# A nanobody series against a MIP18 family-like domain

A phenylalanine on one of the target's helices marks this site, with proline-bearing loops and an acidic stretch nearby. The target is a MIP18 family-like domain-containing protein from Hyphomicrobiales, and the binder is a 118-residue nanobody. All structures and binding effects here are computed, not measured in a laboratory.

Target sequence: MFPMPAHKISRSAILAALRDIEDPELGTDIVELGLIYAVGISEDGAVRIEMTTTTRFCPVSAFIAEAVKVRTDAVDGVSATIVEMVYDPAWSPEMMGRLPRE

Starting nanobody: QWQLVESGGGLVQAGGSLRLSCTASGFSISDYHMGWYRQTAGNEREWVAFIGVDGSTTYADSVKGRFTISRDNAKNTVYLQMNSLKPEDTAVYYCATLDPVTLRISSWGQGTPVTVSS

In silico complex, binder last:
Amino acid sequence: MFPMPAHKISRSAILAALRDIEDPELGTDIVELGLIYAVGISEDGAVRIEMTTTTRFCPVSAFIAEAVKVRTDAVDGVSATIVEMVYDPAWSPEMMGRLPRE
Amino acid sequence: QWQLVESGGGLVQAGGSLRLSCTASGFSISDYHMGWYRQTAGNEREWVAFIGVDGSTTYADSVKGRFTISRDNAKNTVYLQMNSLKPEDTAVYYCATLDPVTLRISSWGQGTPVTVSS
């Protein structure tokens, strides 16, 4: 029986890692705020994250995006992280608590 | 012990300028994003400005063009130059360190009060 690869990426581990990161204007974690729209994991270990901010052109967006990249890169098995800023749909408070899509 | 000490606050007329300083002891600011926040009585703190580990800066819309954040890692000090001050800038100003991985505040100081009279 062939063993499973030890470095397979856990989607729940990525989400747990992203919950470590707070929006520094609001002091709430970025997953709970609904800022993470999508988390995609490819078979080669690349992770693509689509994220937004509470307002378009949020002045701290570059700091949040860099934290997302760094924290996701540290998850076991991740080979590369691509963070894409998206603004459609525009964020609204109704998004709080929503889980990201694949 | 880790400390941040703000100074430079005071009373100033509208249109005037102040320069705030924040000096760290017990750790090096070179490893942290640094920021300024402000708070009026009965309100949550409001973010004012960040300066990244790499020296990049960003500002809240309410202060953009009037305030300048800078850092001098050799002096372990962060500055906030506040120009064209308005009465709505009246607050206690706090310096803070932010963990560059989590963006959580790792420490902050006791604050320096700024009053802008009309």

Numbering runs sequentially along each chain and follows no antibody scheme.

## CDR1 and CDR3 against the target helix

Step 1 makes His33Val in CDR1, where the histidine rests against target Phe63. Predicted binding strength seems far lower than for the starting design. The variant has no reliable pose, and valine may be too short to reach the ring. His33 stays.

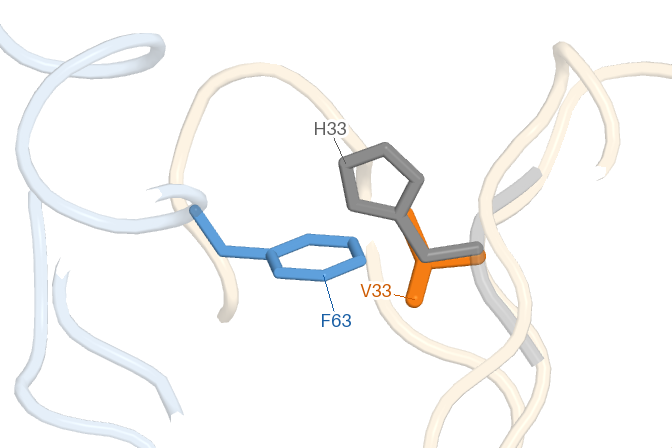
His33Val beside target Phe63, with the old side chain in gray, the new one in orange and the target in blue. In every panel, a dashed line is a polar contact in that particular model; a bond that most other predictions lack is treated as absent in the text.

Step 2 makes Val101Ser in CDR3, where valine only grazes target Ile21, Ala67 and Arg71. In the model, the variant looks like a better binder than the starting design. Serine settles against Arg71, whose charged end may suit a polar neighbor better than an aliphatic one. Ser101 is carried forward.

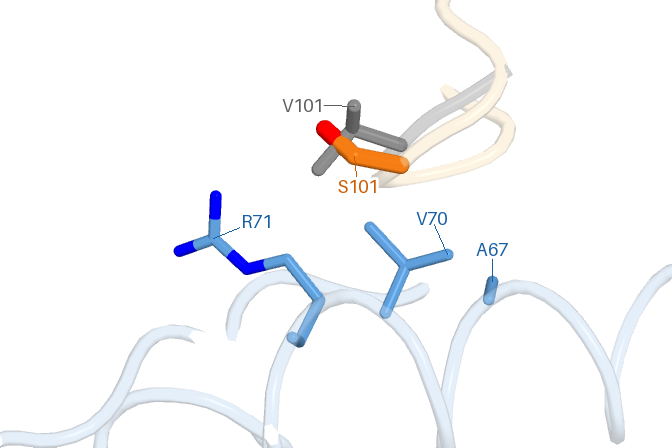
Val101Ser with target Ala67, Val70 and Arg71.

## CDR3 along the acidic stretch and Arg71

Step 3 makes Arg104Asn. This CDR3 arginine lies against target Asp20 and Glu22, forms a salt bridge with Glu22, and hydrogen bonds to the backbone of Arg19 and Asp20. The computed effect on binding is strongly negative, and no dependable pose emerges. Short, neutral asparagine probably lacks both the reach and the charge that this stretch favors.

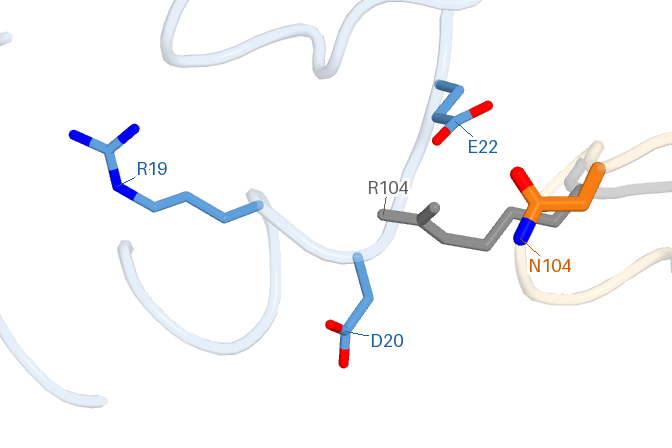
Arg104Asn with target Arg19, Asp20 and Glu22.

Step 4 makes Ile51Val/Arg104Ile. Ile51 in CDR2 has no lasting target contact, while Arg104 holds the acidic stretch as before. The variant's predicted affinity sinks far below that of the best design so far, and its placement is uncertain. Isoleucine cannot supply arginine's polar bonds, a plausible cause, though the replacement at 51 may also contribute.

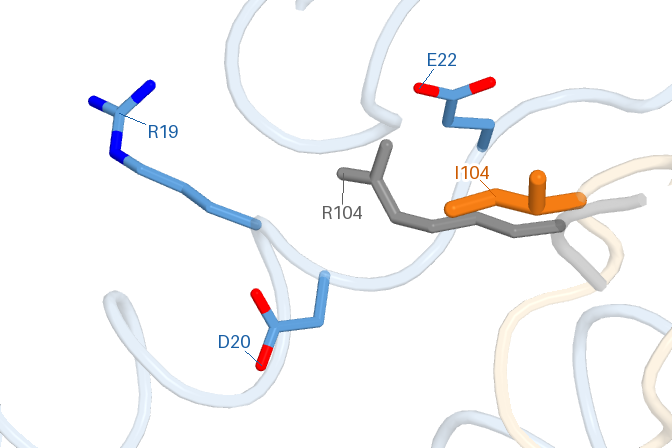
Arg104Ile with target Arg19, Asp20 and Glu22.

Step 5 makes Asp31Ser/Ser101Val. Asp31 in CDR1 has no consistent partner, and Ser101 leans on target Arg71. The modeled complex suggests that the pair greatly loosens binding. Ser31 finds no partner either, and Val101 returns to skimming target Ile21, Ala67 and Arg71. The direction agrees with step 2, but the contacts do not explain why this change is larger.

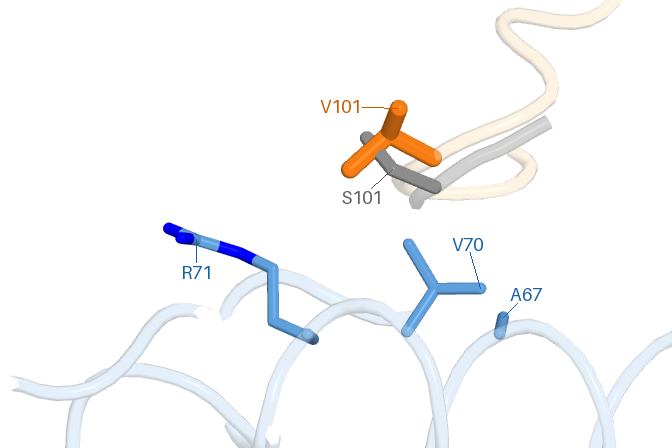
Ser101Val with target Ala67, Val70 and Arg71.

Step 6 makes Thr102Lys in CDR3. Threonine touches target Asp20 and Arg71, and its backbone hydrogen bonds to that of Glu22. Computed binding strength seems far lower than for the best design so far. No trustworthy pose results, so repulsion between lysine and target Arg71 is only a possible reason.

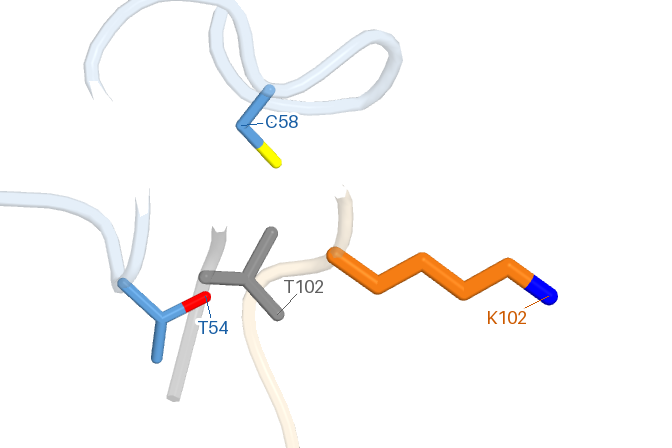
Thr102Lys, with the old binder laid onto the new pose near target Thr54 and Cys58.

## Around Phe63 and the adjoining loops

Step 7 makes His33Phe, exchanging the ring that meets target Phe63. The variant is predicted to be a much worse binder than the best design so far. Phe33 still meets Phe63, so the contacts alone do not explain the drop. The larger ring may fit less comfortably.

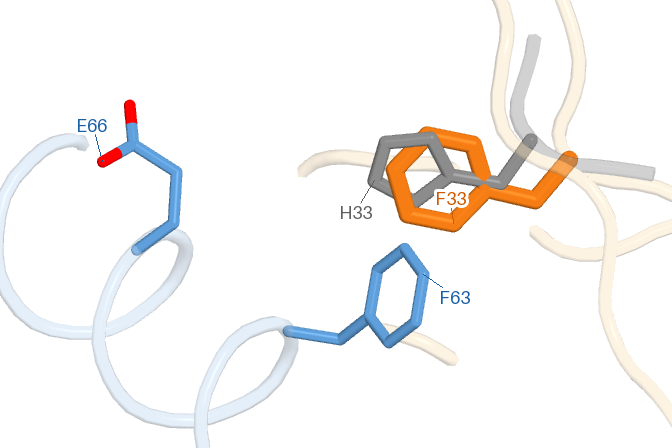
His33Phe with target Phe63 and Glu66.

Step 8 makes Thr58Gln/Leu103Tyr. Thr58 in CDR2 touches target Pro59 and Phe63 and hydrogen bonds to the Pro59 backbone. Leu103 in CDR3 nestles among target Pro24, Phe63, Ile64 and Ala67. The predicted effect on binding is strongly negative, with no well-defined complex. Tyrosine may be too bulky and polar for that hydrophobic patch, but its effect cannot be separated from glutamine's.

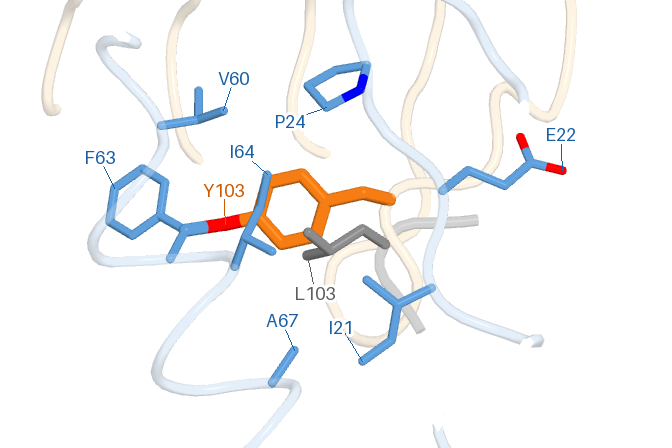
Leu103Tyr with target residues including Pro24, Phe63, Ile64 and Ala67.

Step 9 makes His33Tyr/Arg104Lys, changing a partner of target Phe63 and the arginine bridged to target Glu22. Modeled affinity sinks far below that of the best design so far. Tyr33 stays against Phe63. Lys104 touches Asp20 and Glu22, but its salt bridge goes to Asp20 and the backbone hydrogen bonds disappear. Charge alone may not substitute for arginine, although a large ring at 33 is also suspect after step 7.

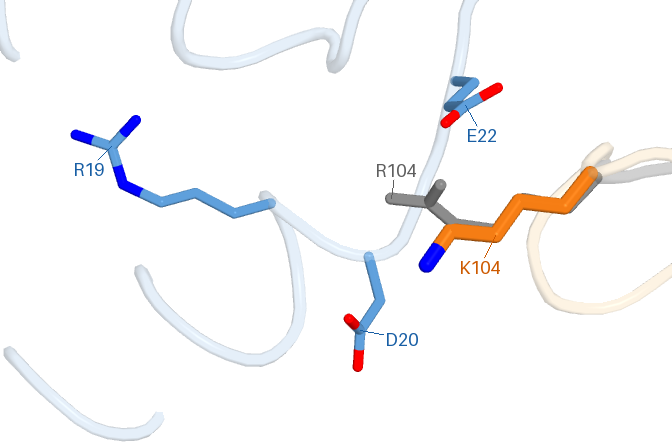
Arg104Lys with target Arg19, Asp20 and Glu22.

Step 10 makes Thr58Ala/Ser106Leu on a design that still carries only Val101Ser. Thr58 contacts target Pro59 and Phe63, while Ser106 in CDR3 has no stable contact. The modeled complex suggests that the pair tightens binding. Ala58 keeps Phe63 but gives up Pro59 and its hydrogen bond, so that bond appears dispensable. Leu106 gains no steady partner, and the contacts leave the improvement unexplained. Both replacements are carried forward.

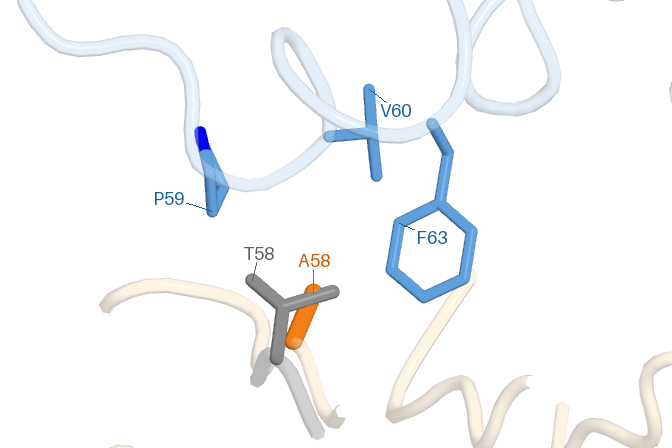
Thr58Ala with target Pro59, Val60 and Phe63.

Step 11 makes Thr102Arg/Leu103Phe. Thr102 now touches target Asp20 and keeps its backbone bond to Glu22, and Leu103 sits against target Pro24, Phe63 and Ile64. Predicted binding strength seems far lower than for the best design so far. The pose is unresolved. Enlarging these adjacent side chains may keep CDR3 from seating, though neither can be blamed individually.

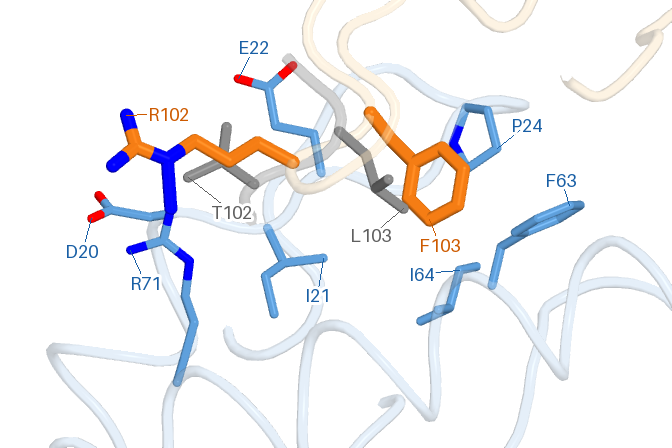
Thr102Arg/Leu103Phe with target residues including Asp20, Glu22, Pro24, Phe63 and Arg71.

## CDR2 facing Pro59 and Phe63

Step 12 makes Ala58Tyr/Tyr59Ile. Binder Ala58 contacts target Phe63, and binder Tyr59 just brushes target Pro59. In the model, the variant looks like a much worse binder than the best design so far. Tyr58 reaches both Pro59 and Phe63, while Ile59 remains marginal. The added contact does not explain the loss, which could reflect crowding at 58 or poorer support for CDR2 without Tyr59.

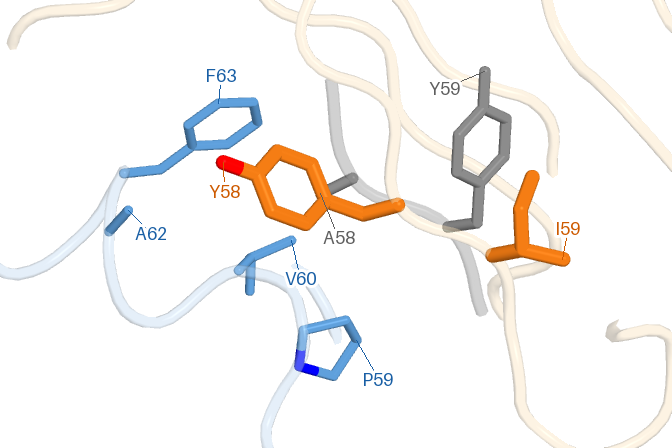
Ala58Tyr/Tyr59Ile with target Pro59, Val60, Ala62 and Phe63.

Step 13 makes Gly52Tyr, at a CDR2 glycine lying just within reach of target Phe63. The computed effect on binding is strongly negative, and the nanobody cannot be placed with confidence. There may be little room for a side chain here, or the loop may need a backbone shape that glycine adopts most easily.

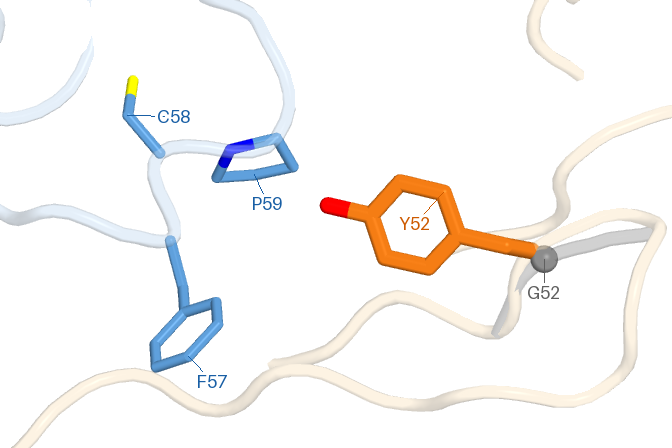
Gly52Tyr, with the old binder laid onto the new pose near target Phe57, Cys58 and Pro59.

## The helix face from Phe63 to Arg71

Step 14 makes His33Leu/Ser101Tyr. His33 rests on target Phe63, and Ser101 now only skims target Ile21, Ala67 and Arg71. The variant's predicted affinity rises above that of the best design so far. Leu33 keeps the Phe63 contact, and Tyr101 reaches target Val70. Elsewhere, hydrogen bonds are lost from binder Tyr37 to the target Pro24 backbone and from binder Arg104 to the target Arg19 backbone. Leucine may offer more reach than valine without a large ring's bulk, and tyrosine may cover more of the helix, but neither is tested alone. Both are carried forward.

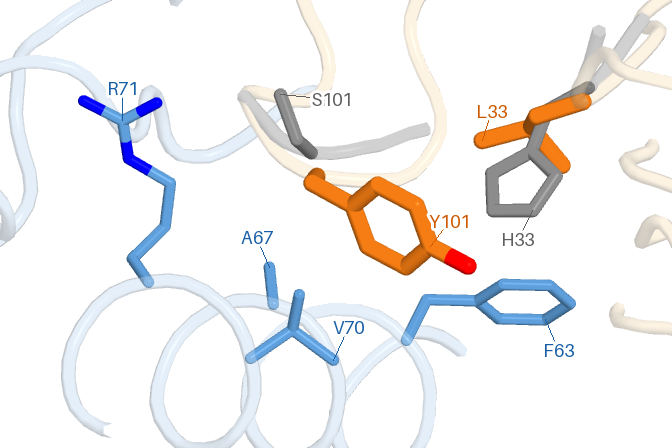
His33Leu/Ser101Tyr with target Phe63, Ala67, Val70 and Arg71.

Step 15 makes Tyr101Ile/Thr102Tyr. Tyr101 lies on target Val70, while Thr102 touches target Asp20 and Arg71 and bonds to the Glu22 backbone. The modeled complex suggests that the pair greatly loosens binding. Ile101 meets Arg71 instead of Val70, and Tyr102 retains threonine's contacts. Binder Tyr37 regains its hydrogen bond, but Leu103 trades target Phe63 for Ala67. A shift in how CDR3 sits on the helix may outweigh the recovered bond.

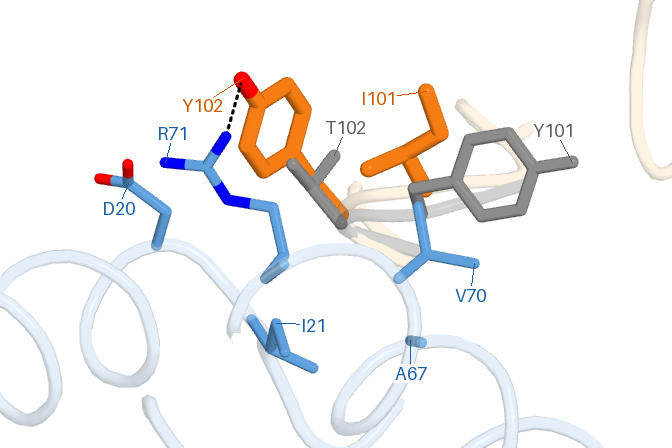
Tyr101Ile/Thr102Tyr with target Asp20, Ile21, Ala67, Val70 and Arg71.

Step 16 makes Gly52Ser/Thr102Arg. Gly52 grazes target Phe63, and Thr102 again sits by target Asp20 and Arg71. Predicted binding strength seems lower than for the best design so far. Ser52 now presses on Phe63, and binder Arg104 adds contact with Asp20. Arg102 keeps the backbone bond to Glu22 and forms a salt bridge with Asp20, but it also approaches the like charge of Arg71. Repulsion may offset the new bridge, and losing glycine may carry its own cost. Neither replacement is kept.

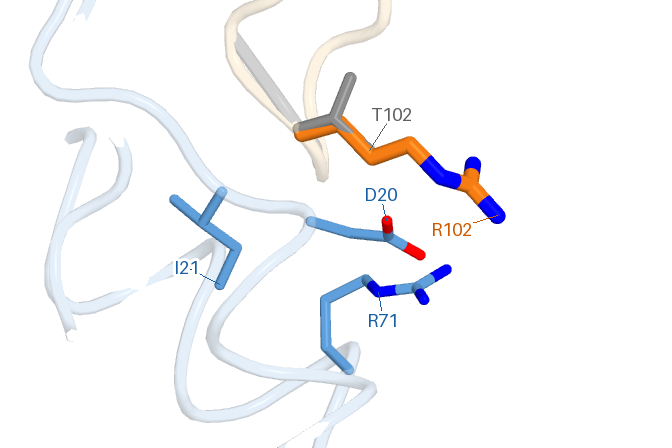
Thr102Arg with target Asp20, Ile21 and Arg71.

## The interface as a whole

The best design overall is the step 14 variant, which differs from the start by His33Leu/Thr58Ala/Val101Tyr/Ser106Leu. It is predicted to bind far better than the starting design, and its interface is modeled with confidence.

Final nanobody: QWQLVESGGGLVQAGGSLRLSCTASGFSISDYLMGWYRQTAGNEREWVAFIGVDGSTAYADSVKGRFTISRDNAKNTVYLQMNSLKPEDTAVYYCATLDPYTLRILSWGQGTPVTVSS

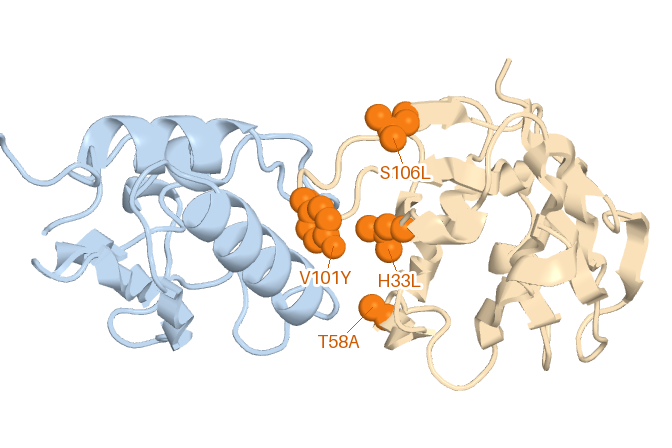
The whole final complex, with the target in pale blue, the binder in pale orange and the side chains that differ from the start as orange spheres.

The predictions favor a snug hydrophobic surround for target Phe63, formed by binder Leu33, Phe50, Ala58 and Leu103. Leu103 also reaches target Ile21, Pro24 and Ile64, and framework Trp47 covers target Glu25, Pro59 and Val60. Trp47 and Phe50 are never varied, so their importance is inferred from contacts alone.

Along the acidic stretch, the predictions favor arginine at binder position 104, bridging to target Glu22 and bonding to the Asp20 backbone. They also favor compact, neutral threonine at 102, beside the opposite charges of target Asp20 and Arg71. At 101, serine and tyrosine appear in the better designs, with tyrosine reaching target Val70.

The models argue against valine or large aromatics at 33, aliphatic side chains at 101, positive or bulky ones at 102, aromatics at 58 or 103, and replacing Gly52 or Arg104, although several of these cautions rest on paired replacements. Overall, this target appears to reward side chains that fit the available space more than it rewards an extra hydrogen bond or salt bridge.